The binder covered a patch of helices, loops and strand on a Desulfocapsaceae protein related to the propanediol utilization protein PduT. This surface mixed small nonpolar side chains and exposed backbone with several glutamates and lysines. All structures and outcomes described here were computed from a structural model, and remain plausible predictions that no measurement has checked.

Target sequence: MQNRGNMKKNQEIDTLGVVESATIAAGVALTDTMLKVADVELLQATTICSGRYMIYISGDCAAVTAAVQAAEGSGRKILGSYVLSNVSPELVSFLRKGTVVKEVESLAVVECRNVSSGIAAADKALKSSAVCLARLVTGQGINGKSYFVISGDVASVGEAAKVAESVLGKNLIEVVIIPQPHASVVRSLVKGVRL

Starting design, an 88-residue minibinder: SAEQARNKEYVRILLALMRDYVRWNRRNARRAPSEGDRRKLLRIFRAKQERNARNARIVMAELPEDGEVRRFRRELARLERETEEVLG

The predicted pose of the binder on its target:
Amino acid sequence: MQNRGNMKKNQEIDTLGVVESATIAAGVALTDTMLKVADVELLQATTICSGRYMIYISGDCAAVTAAVQAAEGSGRKILGSYVLSNVSPELVSFLRKGTVVKEVESLAVVECRNVSSGIAAADKALKSSAVCLARLVTGQGINGKSYFVISGDVASVGEAAKVAESVLGKNLIEVVIIPQPHASVVRSLVKGVRL
Amino acid sequence: SAEQARNKEYVRILLALMRDYVRWNRRNARRAPSEGDRRKLLRIFRAKQERNARNARIVMAELPEDGEVRRFRRELARLERETEEVLG
Repeated sequence: MQNRGNMKKNQEIDTLGVVESATIAAGVALTDTMLKVADVELLQATTICSGRYMIYISGDCAAVTAAVQAAEGSGRKILGSYVLSNVSPELVSFLRKGTVVKEVESLAVVECRNVSSGIAAADKALKSSAVCLARLVTGQGINGKSYFVISGDVASVGEAAKVAESVLGKNLIEVVIIPQPHASVVRSLVKGVRL
Repeated sequence: SAEQARNKEYVRILLALMRDYVRWNRRNARRAPSEGDRRKLLRIFRAKQERNARNARIVMAELPEDGEVRRFRRELARLERETEEVLG
């Protein structure tokens, strides 16, 4: 019981590992394998729509890399796997608690074919431009797709969107940029926005 | 009230994020592979901290002034000073 009782919930996360399993049963097995081969923490393991399974782990870069590599080498069908070193604090904050956006100038909406590539694209976009993460939807209610919403001035959202597009490649479904969005659009997409 | 508790949680989230960004950028400014990369990183950091601080103040303005809100204001001021230190 000692190890579970001693873990700090607000520890700084260095590296985030993301594995998207094509099937639930394989995802459960992958989770067990990853936790056994390296000193990593399981942040979340859960089903998403279309019968897929998401695995989120944290730890130092070497440990997360070893765990993700073990998953990749398992022979099981994986739709996406990423090691996000030096992960953006804003992405981690959103995954744990959400975030607070009170002012919106421009929005970009980035729609992605799967969850894992969307997480990777969001991380890179947040690190490359002065945008904030206003929304991230990971698979529920949208058939295993993902999308995220970033806000900032027009130049910043444009730069972040180009970075996201480069990371996504074939996993990009669509990107739209909405300068000065209508208040009702903002309210529908962004929780906690100032009216 | 439930609304006041929710708004206090929003401030805690913003301050925690600002704290994490100070640590993250202190580390990454040291490791930047070029002066151009370093300048871009710090420009982004400044803009994000300014937005986070503005959002925190907006939320705090909606709260009655009590001991916890006064602690939030002190913590915000501390984080703004640390941000300037990293920006150098």

The binder's first helix lay across the target's Asn86, Pro89, Glu90, Lys97 and Val100. Its second helix followed the target from Leu126 to Cys132 and also reached Glu90, Lys102, Glu103 and Glu159. Each mutant was compared with its parent, the best design up to that point, beginning with the starting design.

The first mutant had arginine in place of Tyr21 and serine in place of Arg27, and the prediction read as a probable loss in affinity. Tyr21 had rested against the target's Pro89 and Glu90, hydrogen bonding to the latter. Arginine kept the proline contact and formed a salt bridge with Glu90. Ser27, however, lost both a salt bridge to the target's Glu12 and a hydrogen bond to Asn86. Either mutation could have been responsible, and neither was kept.

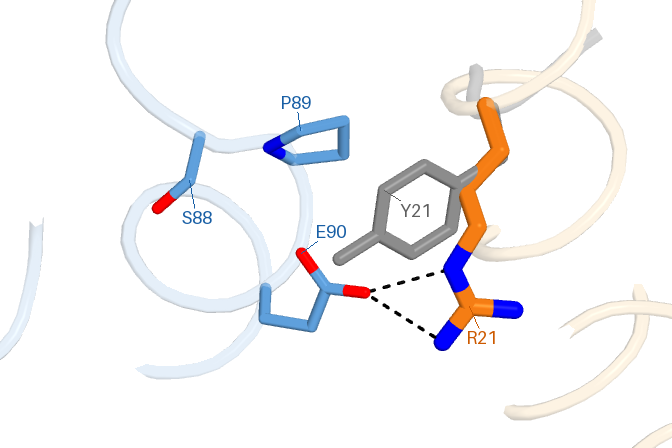
Arginine in place of Tyr21, with the old side chain gray, the new one orange, and the target's Ser88, Pro89 and Glu90 blue. The close-ups each come from a single predicted structure, whose polar contacts are dashed; the discussion ignores those that don't recur across predictions.

The mutant with tyrosine in place of Arg23 and isoleucine in place of Lys48 showed far poorer predicted binding. Arg23 had only grazed the target's Glu12. Lys48 had formed a salt bridge with the target's Glu90, donated hydrogen bonds to the backbone of Leu126 and Val131, and leaned on Ala130. The mutant could not be placed reliably on the target, but the parent's contacts made the lysine the likelier cause.

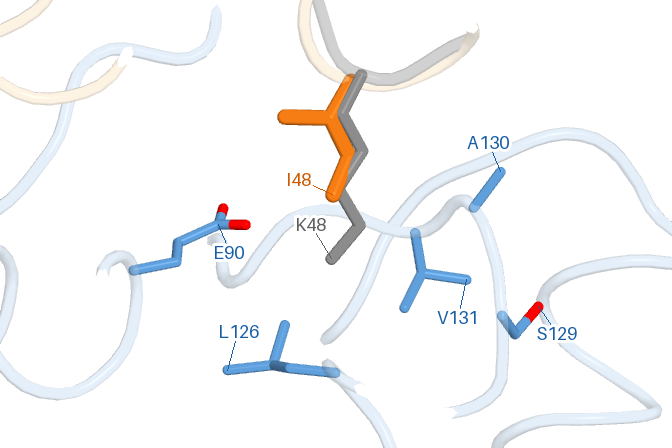
Isoleucine in place of Lys48, overlaid on the parent's pose beside the target's Glu90, Leu126, Ala130 and Val131.

Methionine in place of Lys48, together with serine in place of Arg51, was expected to lower affinity sharply. Arg51 had hydrogen bonded to the backbone of the target's Ala130 and lain against Cys132, so both mutations removed long, positively charged donors from the same stretch of target. No dependable bound structure emerged, and the pair did not separate the two effects.

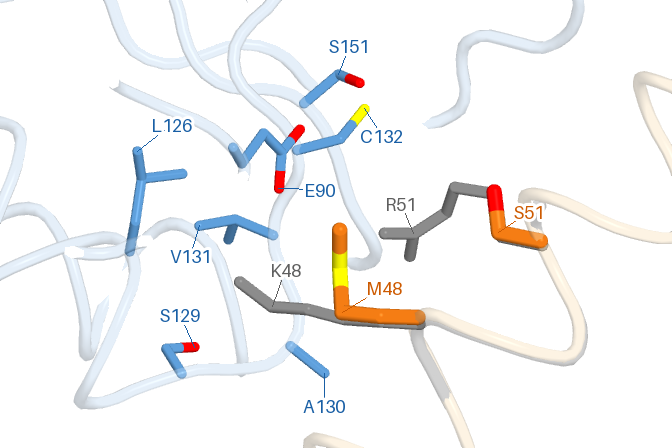
Methionine in place of Lys48 and serine in place of Arg51, overlaid on the parent's pose near the target's Glu90, Leu126 and Ser129 to Cys132.

Incorporating isoleucine in place of Asp20 and aspartate in place of Ile44 was predicted to reduce affinity greatly. In the parent, Asp20 touched the target's Pro89, and Ile44 sat against Ser128 and Ser129. The new contacts were too uncertain to describe. Burying a carboxylate where a hydrocarbon had been may have been costly, although a contribution from position 20 could not be excluded.

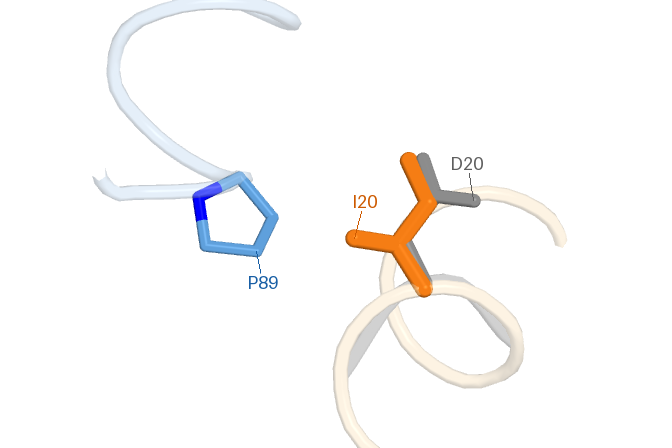
Isoleucine in place of Asp20, overlaid on the parent's pose next to the target's Pro89.

Methionine in place of Lys48, on its own, greatly weakened modelled binding. The mutant had no trustworthy pose, and this mutation was evidently damaging without any change at Arg51. Methionine has roughly the reach of lysine but lacks its ammonium group, which suggested that the site depended on the charged tip shared among the target's Glu90 and the backbone of Leu126 and Val131.

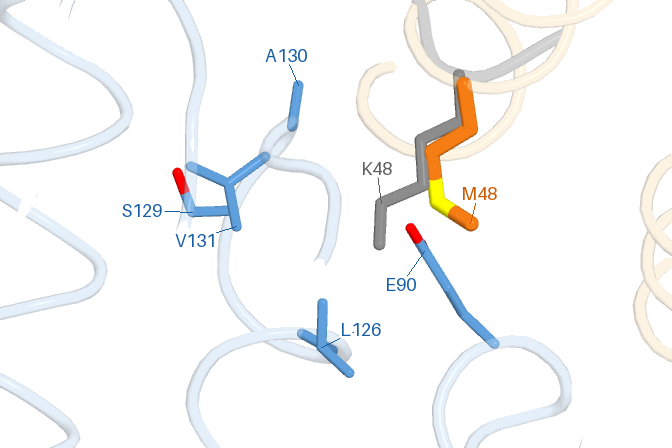
Methionine in place of Lys48, superimposed on the parent's pose among the target's Glu90, Leu126, Ala130 and Val131.

For serine in place of Trp24, the computed verdict was a large loss in affinity. On the binder's first helix, tryptophan had covered the target's Asn86, Pro89 and Lys127 and hydrogen bonded to Asn86 and the backbone of Asn86 and Val87. Serine scarcely reached Pro89, and the binder's Arg27 and Asn28 also lost their hydrogen bonds to Asn86. New contacts elsewhere apparently could not make up for leaving this patch uncovered.

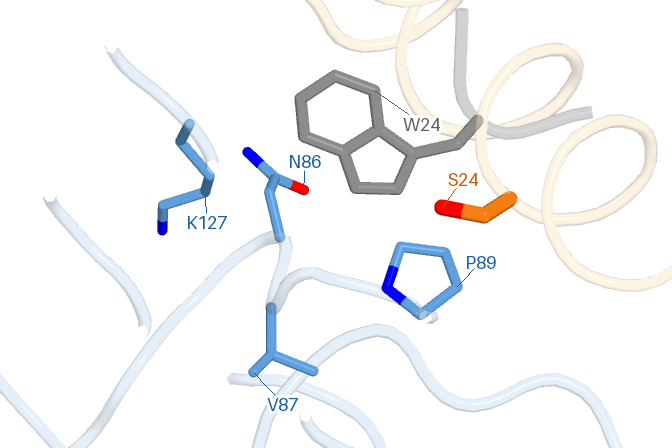
Serine in place of Trp24, with the target's Asn86, Val87, Pro89 and Lys127.

The mutant carrying glutamate in place of Ile44 showed much poorer binding in the model. Isoleucine had fitted against the target's Ser128 and Ser129, whereas the mutant found no convincing position. A plausible explanation was that glutamate had to shed water in this part of the interface without gaining a suitable partner for its charge.

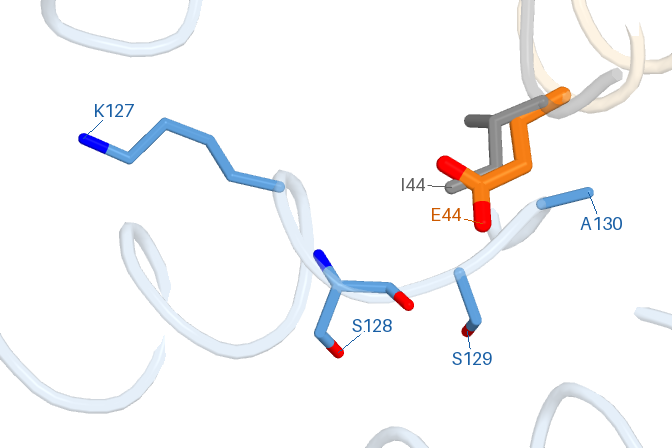
Glutamate in place of Ile44, beside the target's Lys127 to Ala130.

Isoleucine in place of Lys48, as a single mutation, was expected to lower affinity severely. Its bound arrangement was unresolved, but a branched hydrocarbon could supply neither the salt bridge to the target's Glu90 nor the backbone hydrogen bonds. The earlier loss seen alongside Tyr23 therefore needed no help from that tyrosine. The starting design remained the parent.

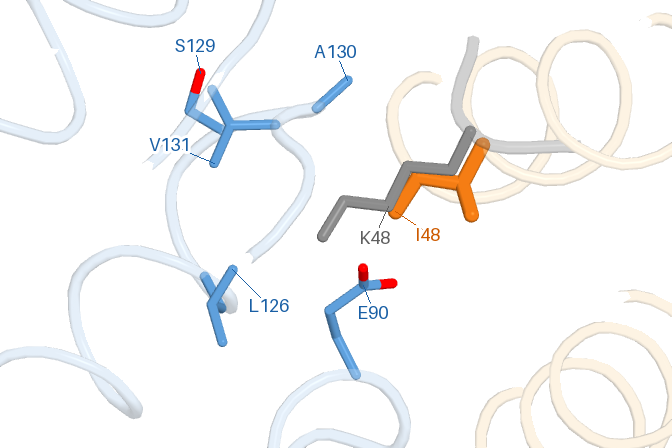
Isoleucine in place of Lys48, with the target's Glu90, Leu126, Ala130 and Val131.

Incorporating aspartate in place of Glu9 and phenylalanine in place of Trp24 was predicted to boost affinity. Asp9 gave up a marginal contact with the target's Lys97. Phe24 stayed against the target's Asn86 and Pro89, though without tryptophan's hydrogen bonds or its contact with Lys127. Set beside the serine result, this suggested that nonpolar cover mattered more here than hydrogen bonding. The contacts did not explain the gain, and neither mutation could be credited alone. Both passed into the new parent.

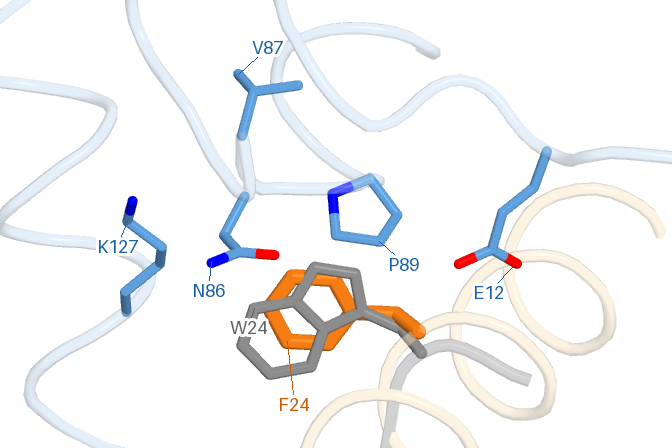
Phenylalanine in place of Trp24, near the target's Glu12, Asn86, Val87, Pro89 and Lys127.

Leucine in place of Ile44 weakened predicted binding. In this parent isoleucine touched the target's Ser129, while leucine spread across Ser128, Ser129 and Ala130. At the same time, the binder's Lys48 lost its contact with Ala130. The differently branched side chain may have crowded the lysine, so that touching more of the target brought no benefit. Isoleucine stayed.

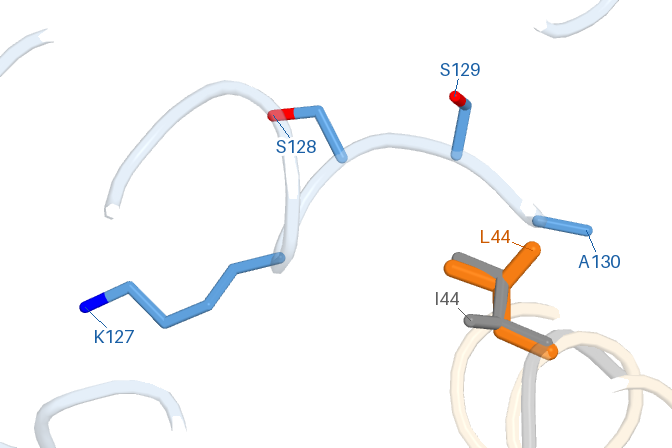
Leucine in place of Ile44, against the target's Lys127 to Ala130.

With serine in place of Ile44, the prediction pointed to a large loss in affinity. Serine touched the target's Ala130 instead of Ser129 and offered little nonpolar surface. Together with the acidic and leucine mutants, it implied that this site favored both the hydrophobicity and the shape of isoleucine, despite the serines facing it. The parent was unchanged.

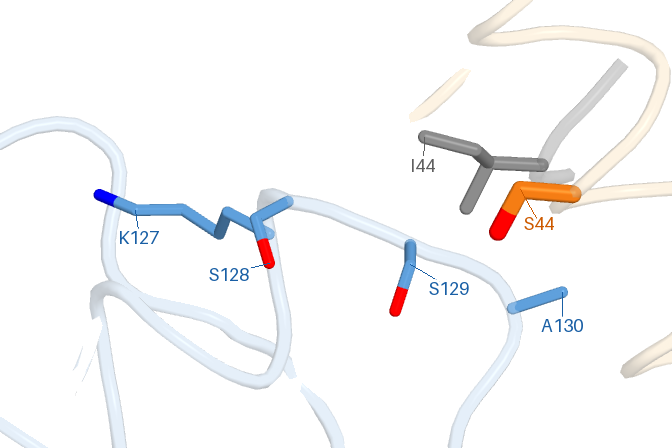
Serine in place of Ile44, facing the target's Lys127 to Ala130.

The mutant with glutamate in place of Asn7 showed better computed binding. Neither side chain, near the start of the binder's first helix, held a lasting contact with the target, so direct contacts gave no explanation. Longer-range attraction to the target's Lys102, or glutamate's greater tendency to form a helix, might have contributed. This mutant became the parent.

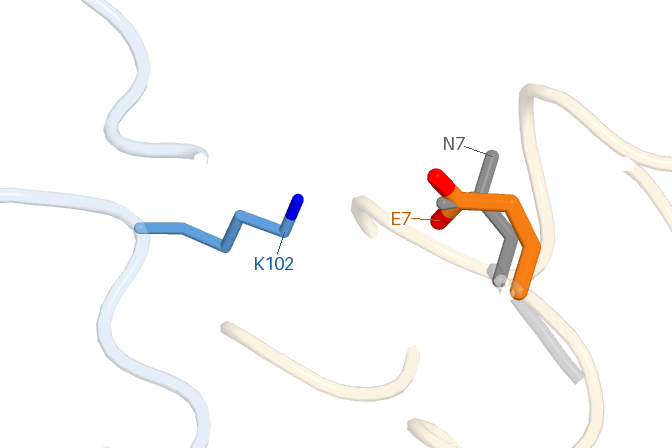
Glutamate in place of Asn7, with the target's Lys102.

Lysine in place of Arg51 was expected to leave affinity about where it was. Like arginine, it lay against the target's Cys132. The binder's Asn55 gained contacts with the target's Val101 and the backbone of Lys102, and Ile44 reached Ser128, while Lys48 slipped off Ala130. Either long, basic side chain appeared adequate, and arginine was retained.

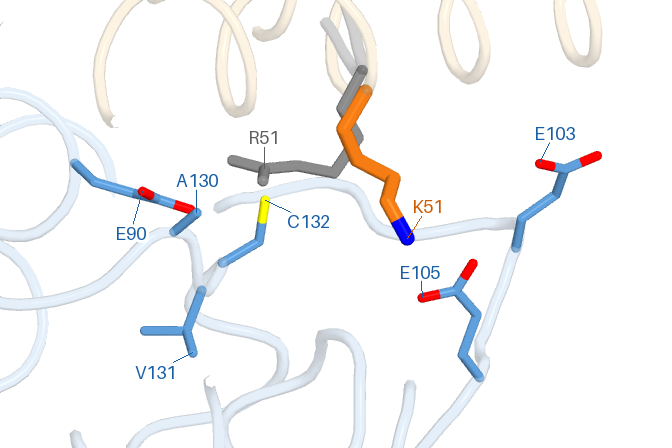
Lysine in place of Arg51, near the target's Glu90, Glu103, Ala130 and Cys132.

Glutamate in place of Tyr10 strengthened modelled binding. Tyrosine had rested on the target's Val100, and glutamate preserved that contact while adding a salt bridge to Lys102. Its methylene groups probably supplied enough packing, leaving the carboxylate to pair with the positive charge on the same target loop. Glu10 was carried forward.

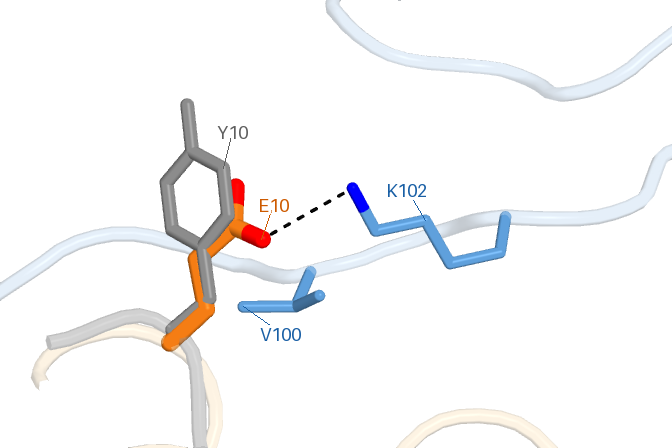
Glutamate in place of Tyr10, beside the target's Val100 and Lys102.

For valine in place of Phe24 with methionine in place of Glu85, the model indicated probably no real difference. Phenylalanine in this parent touched the target's Asn86, Pro89 and Lys127, of which valine kept only Pro89. The binder's Arg27 moved its salt bridge from the target's Glu12 to Asp14, which Arg23 also engaged. Position 85, on the third helix, had no stable target contact in either form. Nonpolar contact with the proline, perhaps aided by the new salt bridges, seemed sufficient. Neither mutation was adopted.

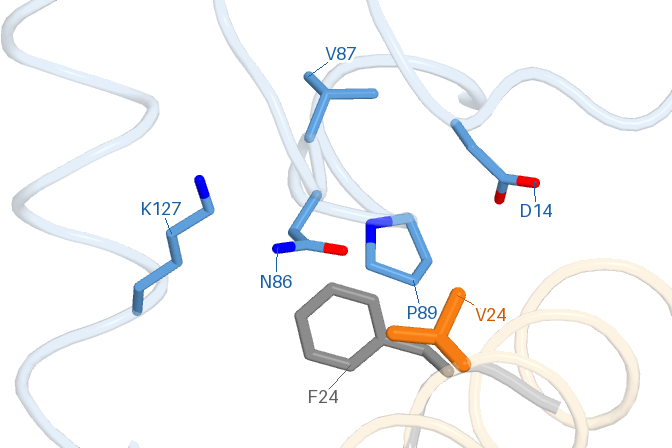
Valine in place of Phe24, with the target's Asp14, Asn86, Pro89 and Lys127.

Incorporating leucine in place of Lys40 and isoleucine in place of Val59 was not predicted to alter affinity appreciably. Leu40 lost the salt bridge to the target's Glu159. Ile59 kept valine's contact with the target's Lys102, although the binder's Ile58 lost its own. The salt bridge thus looked dispensable, unless the two mutations offset each other. The parent stood.

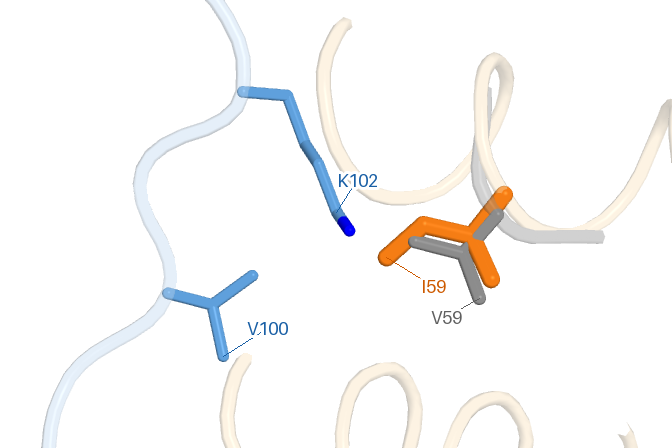
Isoleucine in place of Val59, next to the target's Val100 and Lys102.

The best design combined glutamate in place of Asn7, aspartate in place of Glu9, glutamate in place of Tyr10 and phenylalanine in place of Trp24. It was predicted to bind far better than the starting design, with a confidently modelled interface.

Final sequence: SAEQAREKDEVRILLALMRDYVRFNRRNARRAPSEGDRRKLLRIFRAKQERNARNARIVMAELPEDGEVRRFRRELARLERETEEVLG

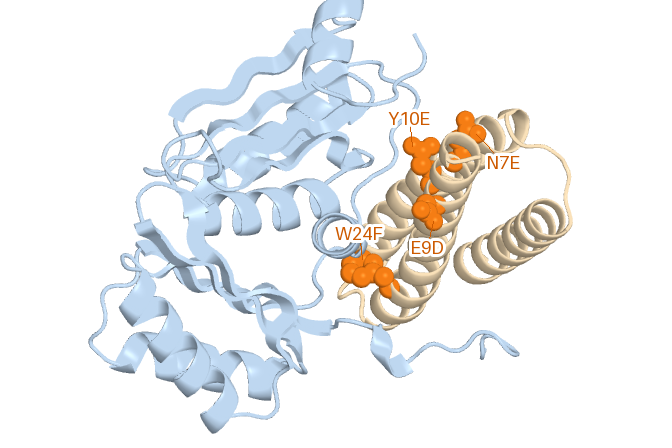
The whole final complex, with the target pale blue, the binder pale orange and the side chains that differ from the start as orange spheres.

Overall, the predictions favored a binder anchored at positions 48, 44 and 24. Position 48 called for lysine, joining the target's Glu90 to the backbone of Leu126 and Val131. Position 44 called for isoleucine against the target's Ser129. Position 24 called for a nonpolar side chain over the target's Pro89, with phenylalanine in the best design and valine tolerated in a double mutant. Glutamates at binder positions 7 and 10 each helped, the latter pairing with the target's Lys102, while position 51 accepted arginine or lysine. The predictions argued against a nonpolar replacement for Lys48, against an acid, serine or even leucine at 44, against serine at 24, and against giving up Tyr21 and Arg27 together.